The starting design is an antibody Fv directed at a HicB family antitoxin from a type II toxin-antitoxin system of the Terrabacteria group. It sits over a target loop, with its light chain reaching along a neighbouring strand and helix. All structures here are computed, as is every judgement that a mutation strengthens, weakens or preserves binding; nothing is measured.

Target sequence: MTDEPNYTMLIQWPDDDQAFLVTLPAWEERVFGPVTHGDTYEAAARNGLAVIELLIESAVAHGEPLPGPRHYANASD

Starting design: VH: EVQLVQSGAEVKKPGESLKISCKGSGYTFTSYYVGWVRQMPGKGLEWMGMIRPGDSKIYYSEKFKVQVTISADKSISTAYLQWSSLKASDTAMYYCARPLSSLTYYFAYWGQGTLVTVSS VL: DIVMTQTPLSLSVTPGQPASISCRSSQSSSYDFGIASLHWYLQKPGQSPQLLIYEASKRFSGVPDRFSGSGSGTDFTLKISRVEAEDVGVYYCMQDLLKPATFGQGTKVEIK

Predicted structure:
């Protein structure tokens, strides 16, 4: 989808896991976080992008609206 | 060690209220969700919902949202599952559980279960 | 709610032989779960469920090496390389990507 929103990923190293955990803040009303993980930052980010694509595809397929992306800076600045 | 200790078995009649408990120890109670899982006799596991006691963030399965109330008392490290009016179909084993870490949701530590029997 | 379908629903295994249990999403679109979202539990007779495999392939503490998990997308597998008497019980997969979390219907493993 060429018009998909860009979503923020949060990548964290938890105390008791041996993986980078990926959370999607804009989707927190619909999904649990974390949604995926990786053994490196690169793998976690790649897996997170794949999950974003799947979530968008599922929402479109079921006629559900996409969540708005979260912004760190107000665009009206 | 992480422990979850549940209140004892209950025998009730339809229409009665009930509140069962799950006491956590061996960890920072306020930092982790406590979840509830139902298992009807001879059936599989059903996720009911969970609460993070520190900020009272609660998730419910829509199936259970109007049937039960999930709560916690962080001063005594205890989570609760309660019904205002029990039905015979509420007869089941109820487990509480805690996730592996404060950032995850799949349950690693389980209570011993509370058998609730509702019969007329 | 996402339905997780396990196959087989029942499995009789000769001791020392392998066993394999499948778990699949019932979504008709090829909806893929991230591997962090699929987990396996064992409920031995008369006991609470216990975590076996988390995040598709990671063994929980104390779980023997004969248990392994694999898969991605919509299809996941739990394997027991050599079934022992203590492995009897009901195995459940569980997804926690989409709310609410959902369990598969269970696979009963018995020794014949």
């Amino acid at each position: 989808m060429t018009d998909e929103p860009n979503y923020t990923m949060l990548i964290q190293w938890p105390d008791d896991d041996q993986a980078f955990l990926v959370t999607l803040p804009a989707w927190e009303e619909r999904v649990f976080g974390p949604v995926t993980h990786g053994d490196t930052y690169e793998a976690a980010a790649r897996n997170g992008l794949a999950v974003i694509e799947l979530l968008i595809e599922s929402a479109v397929a079921h006629g559900e609206p996409l969540p708005g992306p979260r912004h760190y800076a107000n665009a009206s600045d | 060690e992480v422990q979850l200790v549940q209140s004892g078995a209950e025998v009730k009649k339809p229409g009665e209220s009930l509140k069962i408990s799950c006491k956590g120890s061996g960890y920072t109670f306020t930092s982790y969700y406590v979840g509830w899982v139902r298992q009807m006799p001879g059936k599989g596991l059903e996720w009911m919902g969970m609460i993070r006691p520190g900020d009272s963030k609660i998730y419910y399965s829509e199936k259970f949202k109007v049937q039960v109330t999930i709560s916690a008392d962080k001063s005594i490290s205890t989570a609760y599952l309660q019904w205002s009016s029990l039905k015979a179909s509420d007869t089941a084993m109820y487990y509480c559980a805690r996730p592996l870490s404060s950032l995850t949701y799949y349950f690693a530590y389980w209570g011993q279960g509370t058998l609730v029997t509702v019969s007329s | 709610d996402i339905v997780m379908t396990q196959t087989p629903l029942s499995l009789s295994v000769t001791p020392g032989q392998p066993a394999s249990i499948s778990c699949r999403s019932s979504q008709s679109s090829s909806y893929d779960f991230g591997i962090a979202s699929l987990h396996w539990y064992l409920q031995k007779p008369g006991q609470s469920p216990q975590l076996l495999i988390y995040e598709a392939s990671k063994r929980f503490s104390g779980v023997p090496d004969r248990f392994s998990g694999s898969g991605s997308g919509t299809d996941f597998t739990l394997k027991i390389s050599r079934v022992e008497a203590e492995d009897v019980g009901v195995y459940y997969c569980m997804q926690d990507l989409l709310k609410p979390a959902t369990f598969g219907q269970g696979t009963k493993v018995e020794i014949k």

Binder residues are labelled HC (heavy chain) or LC (light chain) and numbered sequentially along each chain, not by an antibody scheme.

Target Phe32 lies at the centre of the interface, surrounded by HC Trp47, Met50 and Tyr105 and LC Asp96, Lys99 and Ala101. LC Lys99 runs along the target loop from Glu28 to Phe32, while LC Tyr31 rests on Leu54 and Leu55 of the target helix. This design is the first running best.

## Variant 1: HC Tyr105 to Asn

Next to the running best, the HC Tyr105 to Asn variant is predicted to bind the target about equally well, and it is not kept. In CDR-H3, the tyrosine lies against target Phe32 and Gly33 and hydrogen bonds to the Gly33 backbone. In a shifted pose, asparagine still meets Phe32 and bonds to the backbone of target Pro34 instead. A smaller polar residue may suffice because it preserves both kinds of interaction.

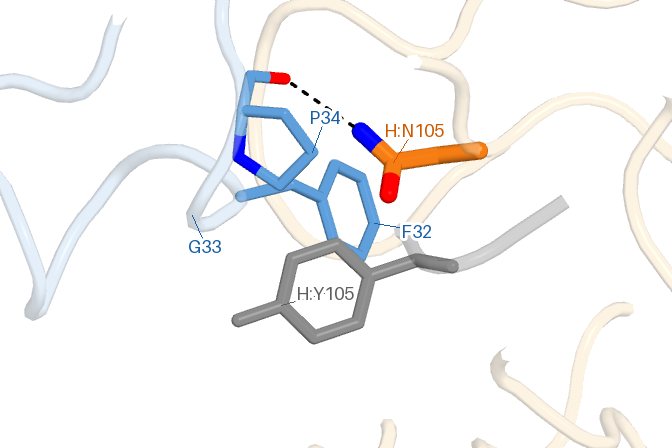
HC Tyr105 to Asn, with the old side chain in gray, the new one in orange and target Phe32, Gly33 and Pro34 in blue. Throughout, dashed lines are the polar contacts of just the one model drawn; only those that persist from model to model count as bonds in the text.

## Variant 2: HC Ser101 to Arg

The binder with HC Ser101 to Arg is expected to bind about as avidly as the running best, which stays unchanged. This CDR-H3 serine only grazes target Asp17. Arginine could pair with that acid, but it merely brushes Asp17 and target His37. New contacts elsewhere, including HC Tyr59 against target Phe32, bring no clear benefit.

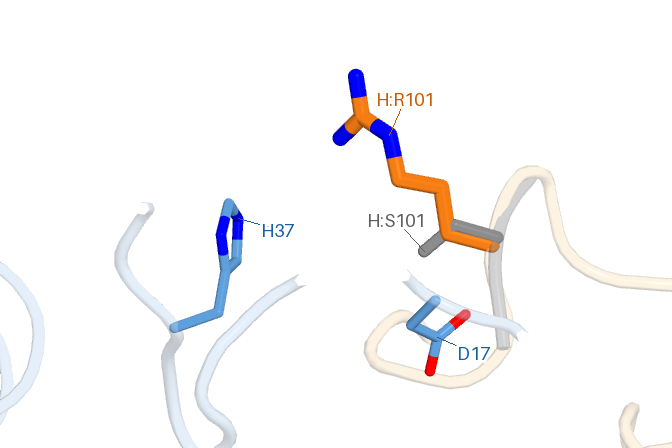
HC Ser101 to Arg near target Asp17 and His37, with the old binder laid onto the new pose.

## Variant 3: LC Ser29 to Val

In the LC Ser29 to Val variant, the binder's modelled hold on the target is stronger, and this becomes the running best. The CDR-L1 serine has no steady contact, and valine only skims target Leu54, so the benefit may be indirect. The pose shifts: HC Tyr59 meets target Phe32 and bonds to the Gly33 backbone, and HC Ser102 bonds to target Asp17. In exchange, LC Ile35 leaves target His37 and LC Leu97 loses its backbone bond with target Phe32.

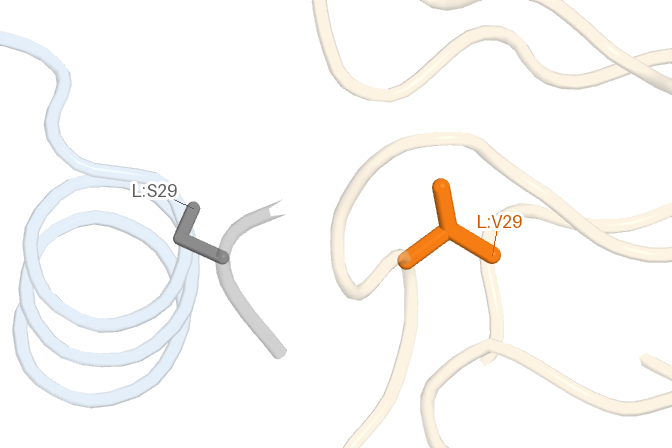
LC Ser29 to Val, with the old binder laid onto the new pose and no target residue close enough to draw.

## Variant 4: HC Tyr105 to Val and LC Tyr31 to Phe

Next to the running best, the variant with HC Tyr105 to Val and LC Tyr31 to Phe is predicted to bind far worse and is dropped. Valine still touches target Phe32 but cannot make the tyrosine's hydrogen bonds to the Gly33 and Pro34 backbone. Phenylalanine retains contact with target Ala50 and Leu54 and adds Val51. The lost bonds are a plausible cause, although the two mutations are not tested apart.

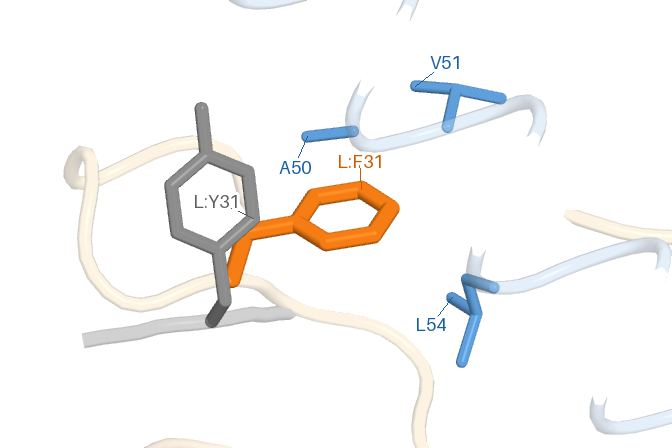
LC Tyr31 to Phe beside target Ala50, Val51 and Leu54, with the old binder laid onto the new pose.

## Variant 5: HC Ser31 to Val and LC Lys99 to Glu

The binder with HC Ser31 to Val and LC Lys99 to Glu is expected to bind far less avidly than the running best and is discarded. The CDR-H1 serine scarcely reaches target Asp16, whereas the CDR-L3 lysine lines the central target loop and bonds to the backbone of Glu28 and Arg30. The variant cannot be placed reliably, so its contacts are unknown. Repulsion from target Glu28 and Glu29 is conceivable, but neither mutation can be blamed alone.

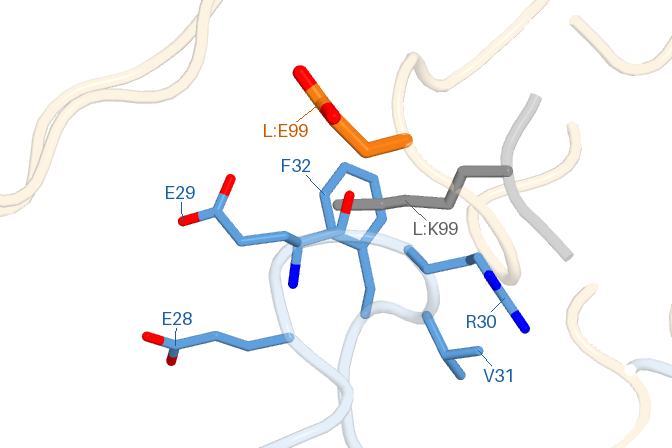
LC Lys99 to Glu, shown with target Glu28 through Phe32.

## Variant 6: LC Ser30 to Asn

In the LC Ser30 to Asn variant, the computed hold on the target is weaker, so serine stays. Its faint contact with target Leu54 disappears with asparagine, and the pose moves. HC Lys57 gains a salt bridge to target Glu28, but HC Tyr59 leaves target Phe32 and Gly33, and LC Leu97 leaves target Leu54. These central losses may outweigh the gains.

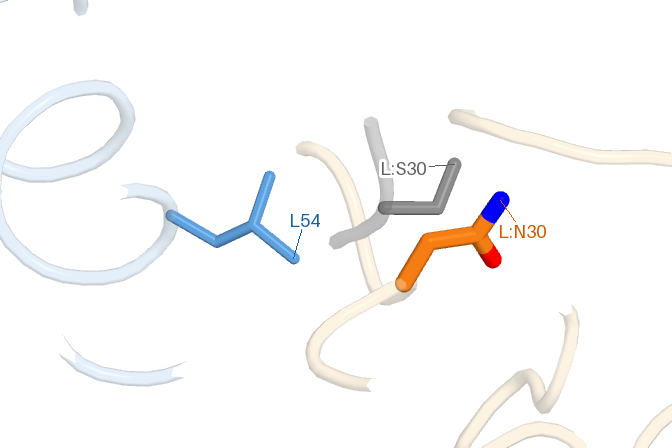
LC Ser30 to Asn near target Leu54.

## Variant 7: HC Tyr33 to Asn

Next to the running best, the HC Tyr33 to Asn variant is predicted to bind worse and is set aside. The CDR-H1 tyrosine lightly touches target Gly33, while asparagine makes no steady contact. LC Lys99 also loses its packing against target Glu29. These small changes do not fully explain the result.

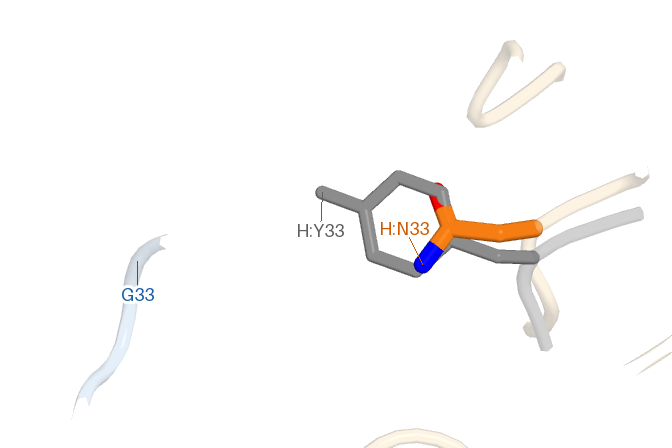
HC Tyr33 to Asn near target Gly33.

## Variant 8: LC Tyr31 to Thr

The binder with LC Tyr31 to Thr is expected to bind far more avidly than the running best and replaces it, retaining LC Val29. Tyrosine lies against target Ala50 and Leu54, whereas threonine meets only Leu54. The contacts do not account for so large a gain, though a compact side chain may fit more easily against the helix than an aromatic ring.

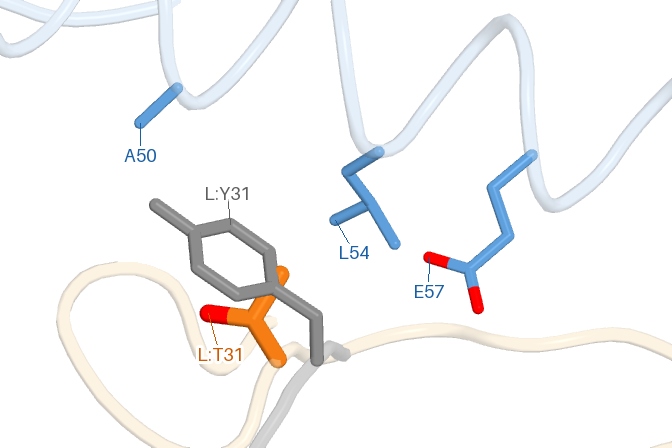
LC Tyr31 to Thr beside target Ala50, Leu54 and Glu57.

## Variant 9: LC Leu97 to Val and LC Leu98 to Tyr

With LC Leu97 to Val and LC Leu98 to Tyr, the modelled hold on the target is far weaker, and both CDR-L3 leucines stay. LC Leu97 nestles against target Leu54 and Leu55; the shorter valine loses both and makes a backbone bond with target Phe32. At LC position 98, tyrosine trades target Arg30 for Val31, Leu55 and a hydrogen bond to Ser58. LC Ile35 also leaves target Ala50 and Leu54. Disturbed hydrophobic packing on the helix may explain the pair's cost.

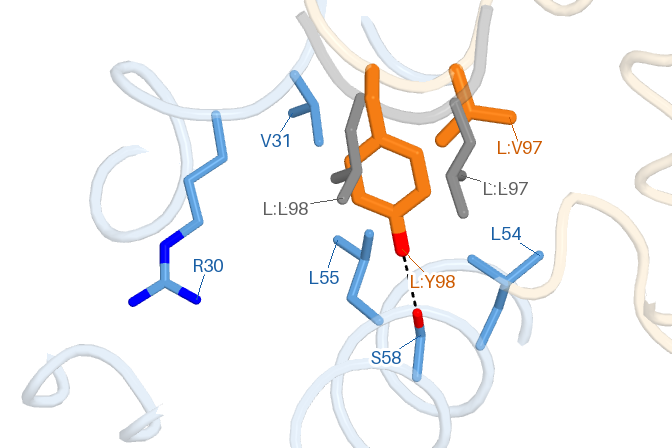
LC Leu97 to Val and LC Leu98 to Tyr among target Arg30, Val31, Leu54, Leu55 and Ser58.

## Variant 10: HC Leu103 to Ile and LC Leu98 to Asp

Next to the running best, the variant with HC Leu103 to Ile and LC Leu98 to Asp is predicted to bind far worse and is not kept. In CDR-H3, isoleucine touches target Asp17, Leu21 and His37, just as leucine does. Aspartate keeps the contact with target Arg30 and adds a salt bridge, while LC Ser28 loses target Ser58. The cost could come from partly burying a charge or from isoleucine's different branching; the contacts do not settle it.

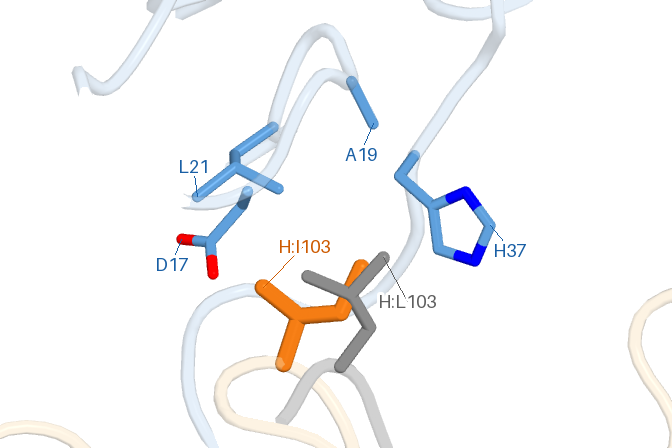
HC Leu103 to Ile beside target Asp17, Ala19, Leu21 and His37.

## Variant 11: LC Lys99 to Tyr

The binder with LC Lys99 to Tyr is expected to bind less avidly than the running best, so lysine remains. Tyrosine preserves the packing along target Arg30 to Phe32 and the backbone bond with Arg30. It also touches Glu29, bonding to that backbone instead of Glu28's. With contacts so similar, lysine's advantage may be its positive charge near these target acids.

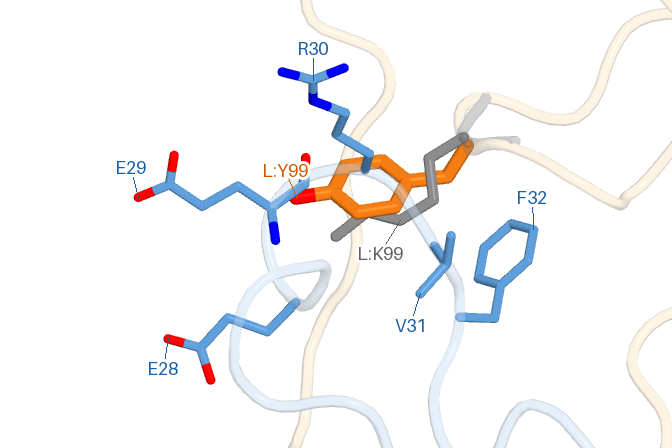
LC Lys99 to Tyr along target Glu28 through Phe32.

## Variant 12: LC Leu97 to Lys

In the LC Leu97 to Lys variant, the computed hold on the target is far weaker, and the mutation is dropped. Packing against target Leu54 and Leu55 gives way to a backbone bond with target Phe32, as it does with valine. The pose shifts, parting HC Tyr59 from target Phe32 and Gly33 and HC Ser102 from target Asp17. A charged side chain probably suits this hydrophobic patch poorly.

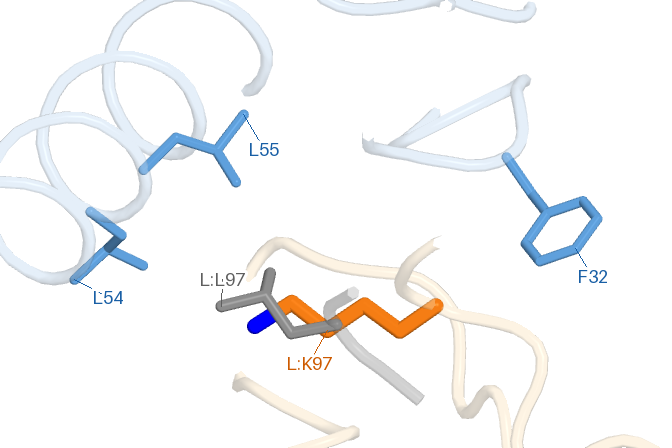
LC Leu97 to Lys with target Phe32, Leu54 and Leu55.

## Variant 13: HC Tyr105 to Ala

Next to the running best, the HC Tyr105 to Ala variant is predicted to bind far worse and is discarded. Alanine still touches target Phe32, but the bonds to the Gly33 and Pro34 backbone vanish, and CDR-L1 loses bonds to target Ser58 and His62. Since asparagine keeps a bond to this backbone and is tolerated in the starting design, hydrogen bonding may matter more here than size.

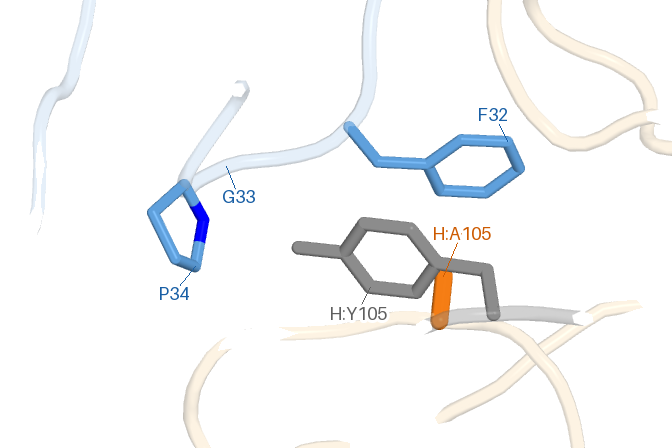
HC Tyr105 to Ala beside target Phe32, Gly33 and Pro34.

## Variant 14: LC Phe33 to Asn and LC Ser37 to Tyr

The binder with LC Phe33 to Asn and LC Ser37 to Tyr is expected to bind more avidly and becomes the running best. Neither original CDR-L1 residue has a steady target contact. Asparagine now hydrogen bonds to target Asn47 on the helix, and tyrosine to the backbone of target Val35 on the strand. LC Thr31 gains target Ala50 and Val51, while LC Ser28 loses target Ser58. Either new bond could contribute, so the gain belongs to the pair.

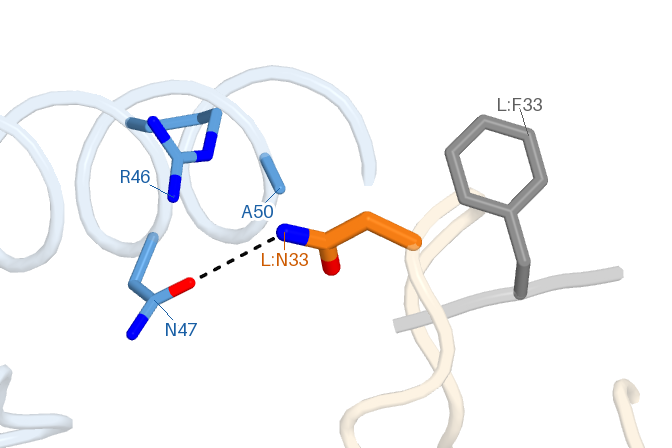
LC Phe33 to Asn near target Arg46, Asn47 and Ala50.

## Variant 15: HC Ser102 to Arg

In the HC Ser102 to Arg variant, the modelled hold on the target is essentially unchanged, and the running best stands. The CDR-H3 serine hydrogen bonds to target Asp17. Arginine forms a salt bridge there, lies against target Asp16 and Asp17, and bonds to the Asp16 backbone. The cost of ordering and desolvating a long side chain may cancel these additions.

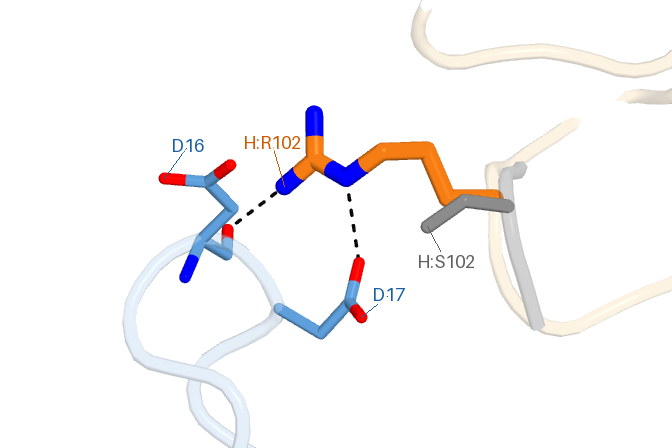
HC Ser102 to Arg beside target Asp16 and Asp17.

## The best design and what the predictions favor

Variant 14 is the best overall and is predicted to bind far better than the starting design, with a confidently modelled interface. It carries LC Ser29 to Val, Tyr31 to Thr, Phe33 to Asn and Ser37 to Tyr.

Final design: VH: EVQLVQSGAEVKKPGESLKISCKGSGYTFTSYYVGWVRQMPGKGLEWMGMIRPGDSKIYYSEKFKVQVTISADKSISTAYLQWSSLKASDTAMYYCARPLSSLTYYFAYWGQGTLVTVSS VL: DIVMTQTPLSLSVTPGQPASISCRSSQSVSTDNGIAYLHWYLQKPGQSPQLLIYEASKRFSGVPDRFSGSGSGTDFTLKISRVEAEDVGVYYCMQDLLKPATFGQGTKVEIK

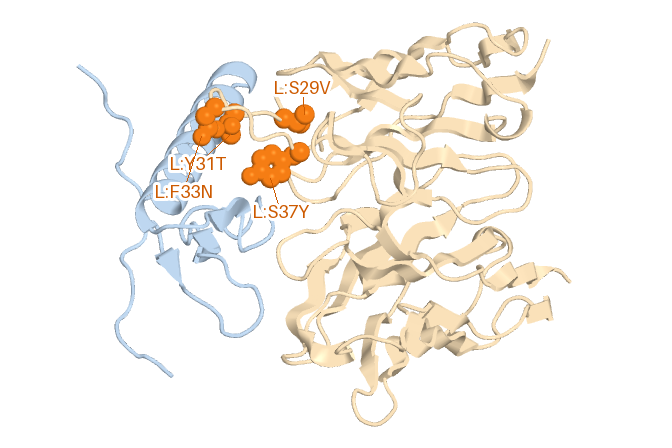
The final complex, with the target in pale blue, the binder in pale orange and side chains that differ from the start as orange spheres.

The predictions favor a binder that encloses target Phe32 in aromatic and nonpolar side chains, here HC Trp47, Met50, Tyr59 and Tyr105 and LC Ala101. HC position 105 does best with a side chain that can hydrogen bond to the adjoining target backbone, and LC position 99 with lysine along target Glu28 to Phe32. On the helix, they favor LC Leu97 against target Leu54 and Leu55, a compact threonine at LC position 31 and valine at LC position 29. LC Asn33 and Tyr37 are favored together, bonding to target Asn47 and Val35.

The predictions argue against removing the hydrogen-bonding group at HC position 105, placing lysine at LC position 97, replacing LC Lys99, or putting asparagine at LC position 30 or HC position 33. LC Leu98 is safest retained, although its replacements are tested only alongside other mutations. Arginine near target Asp17 brings no predicted gain, even when it forms a salt bridge.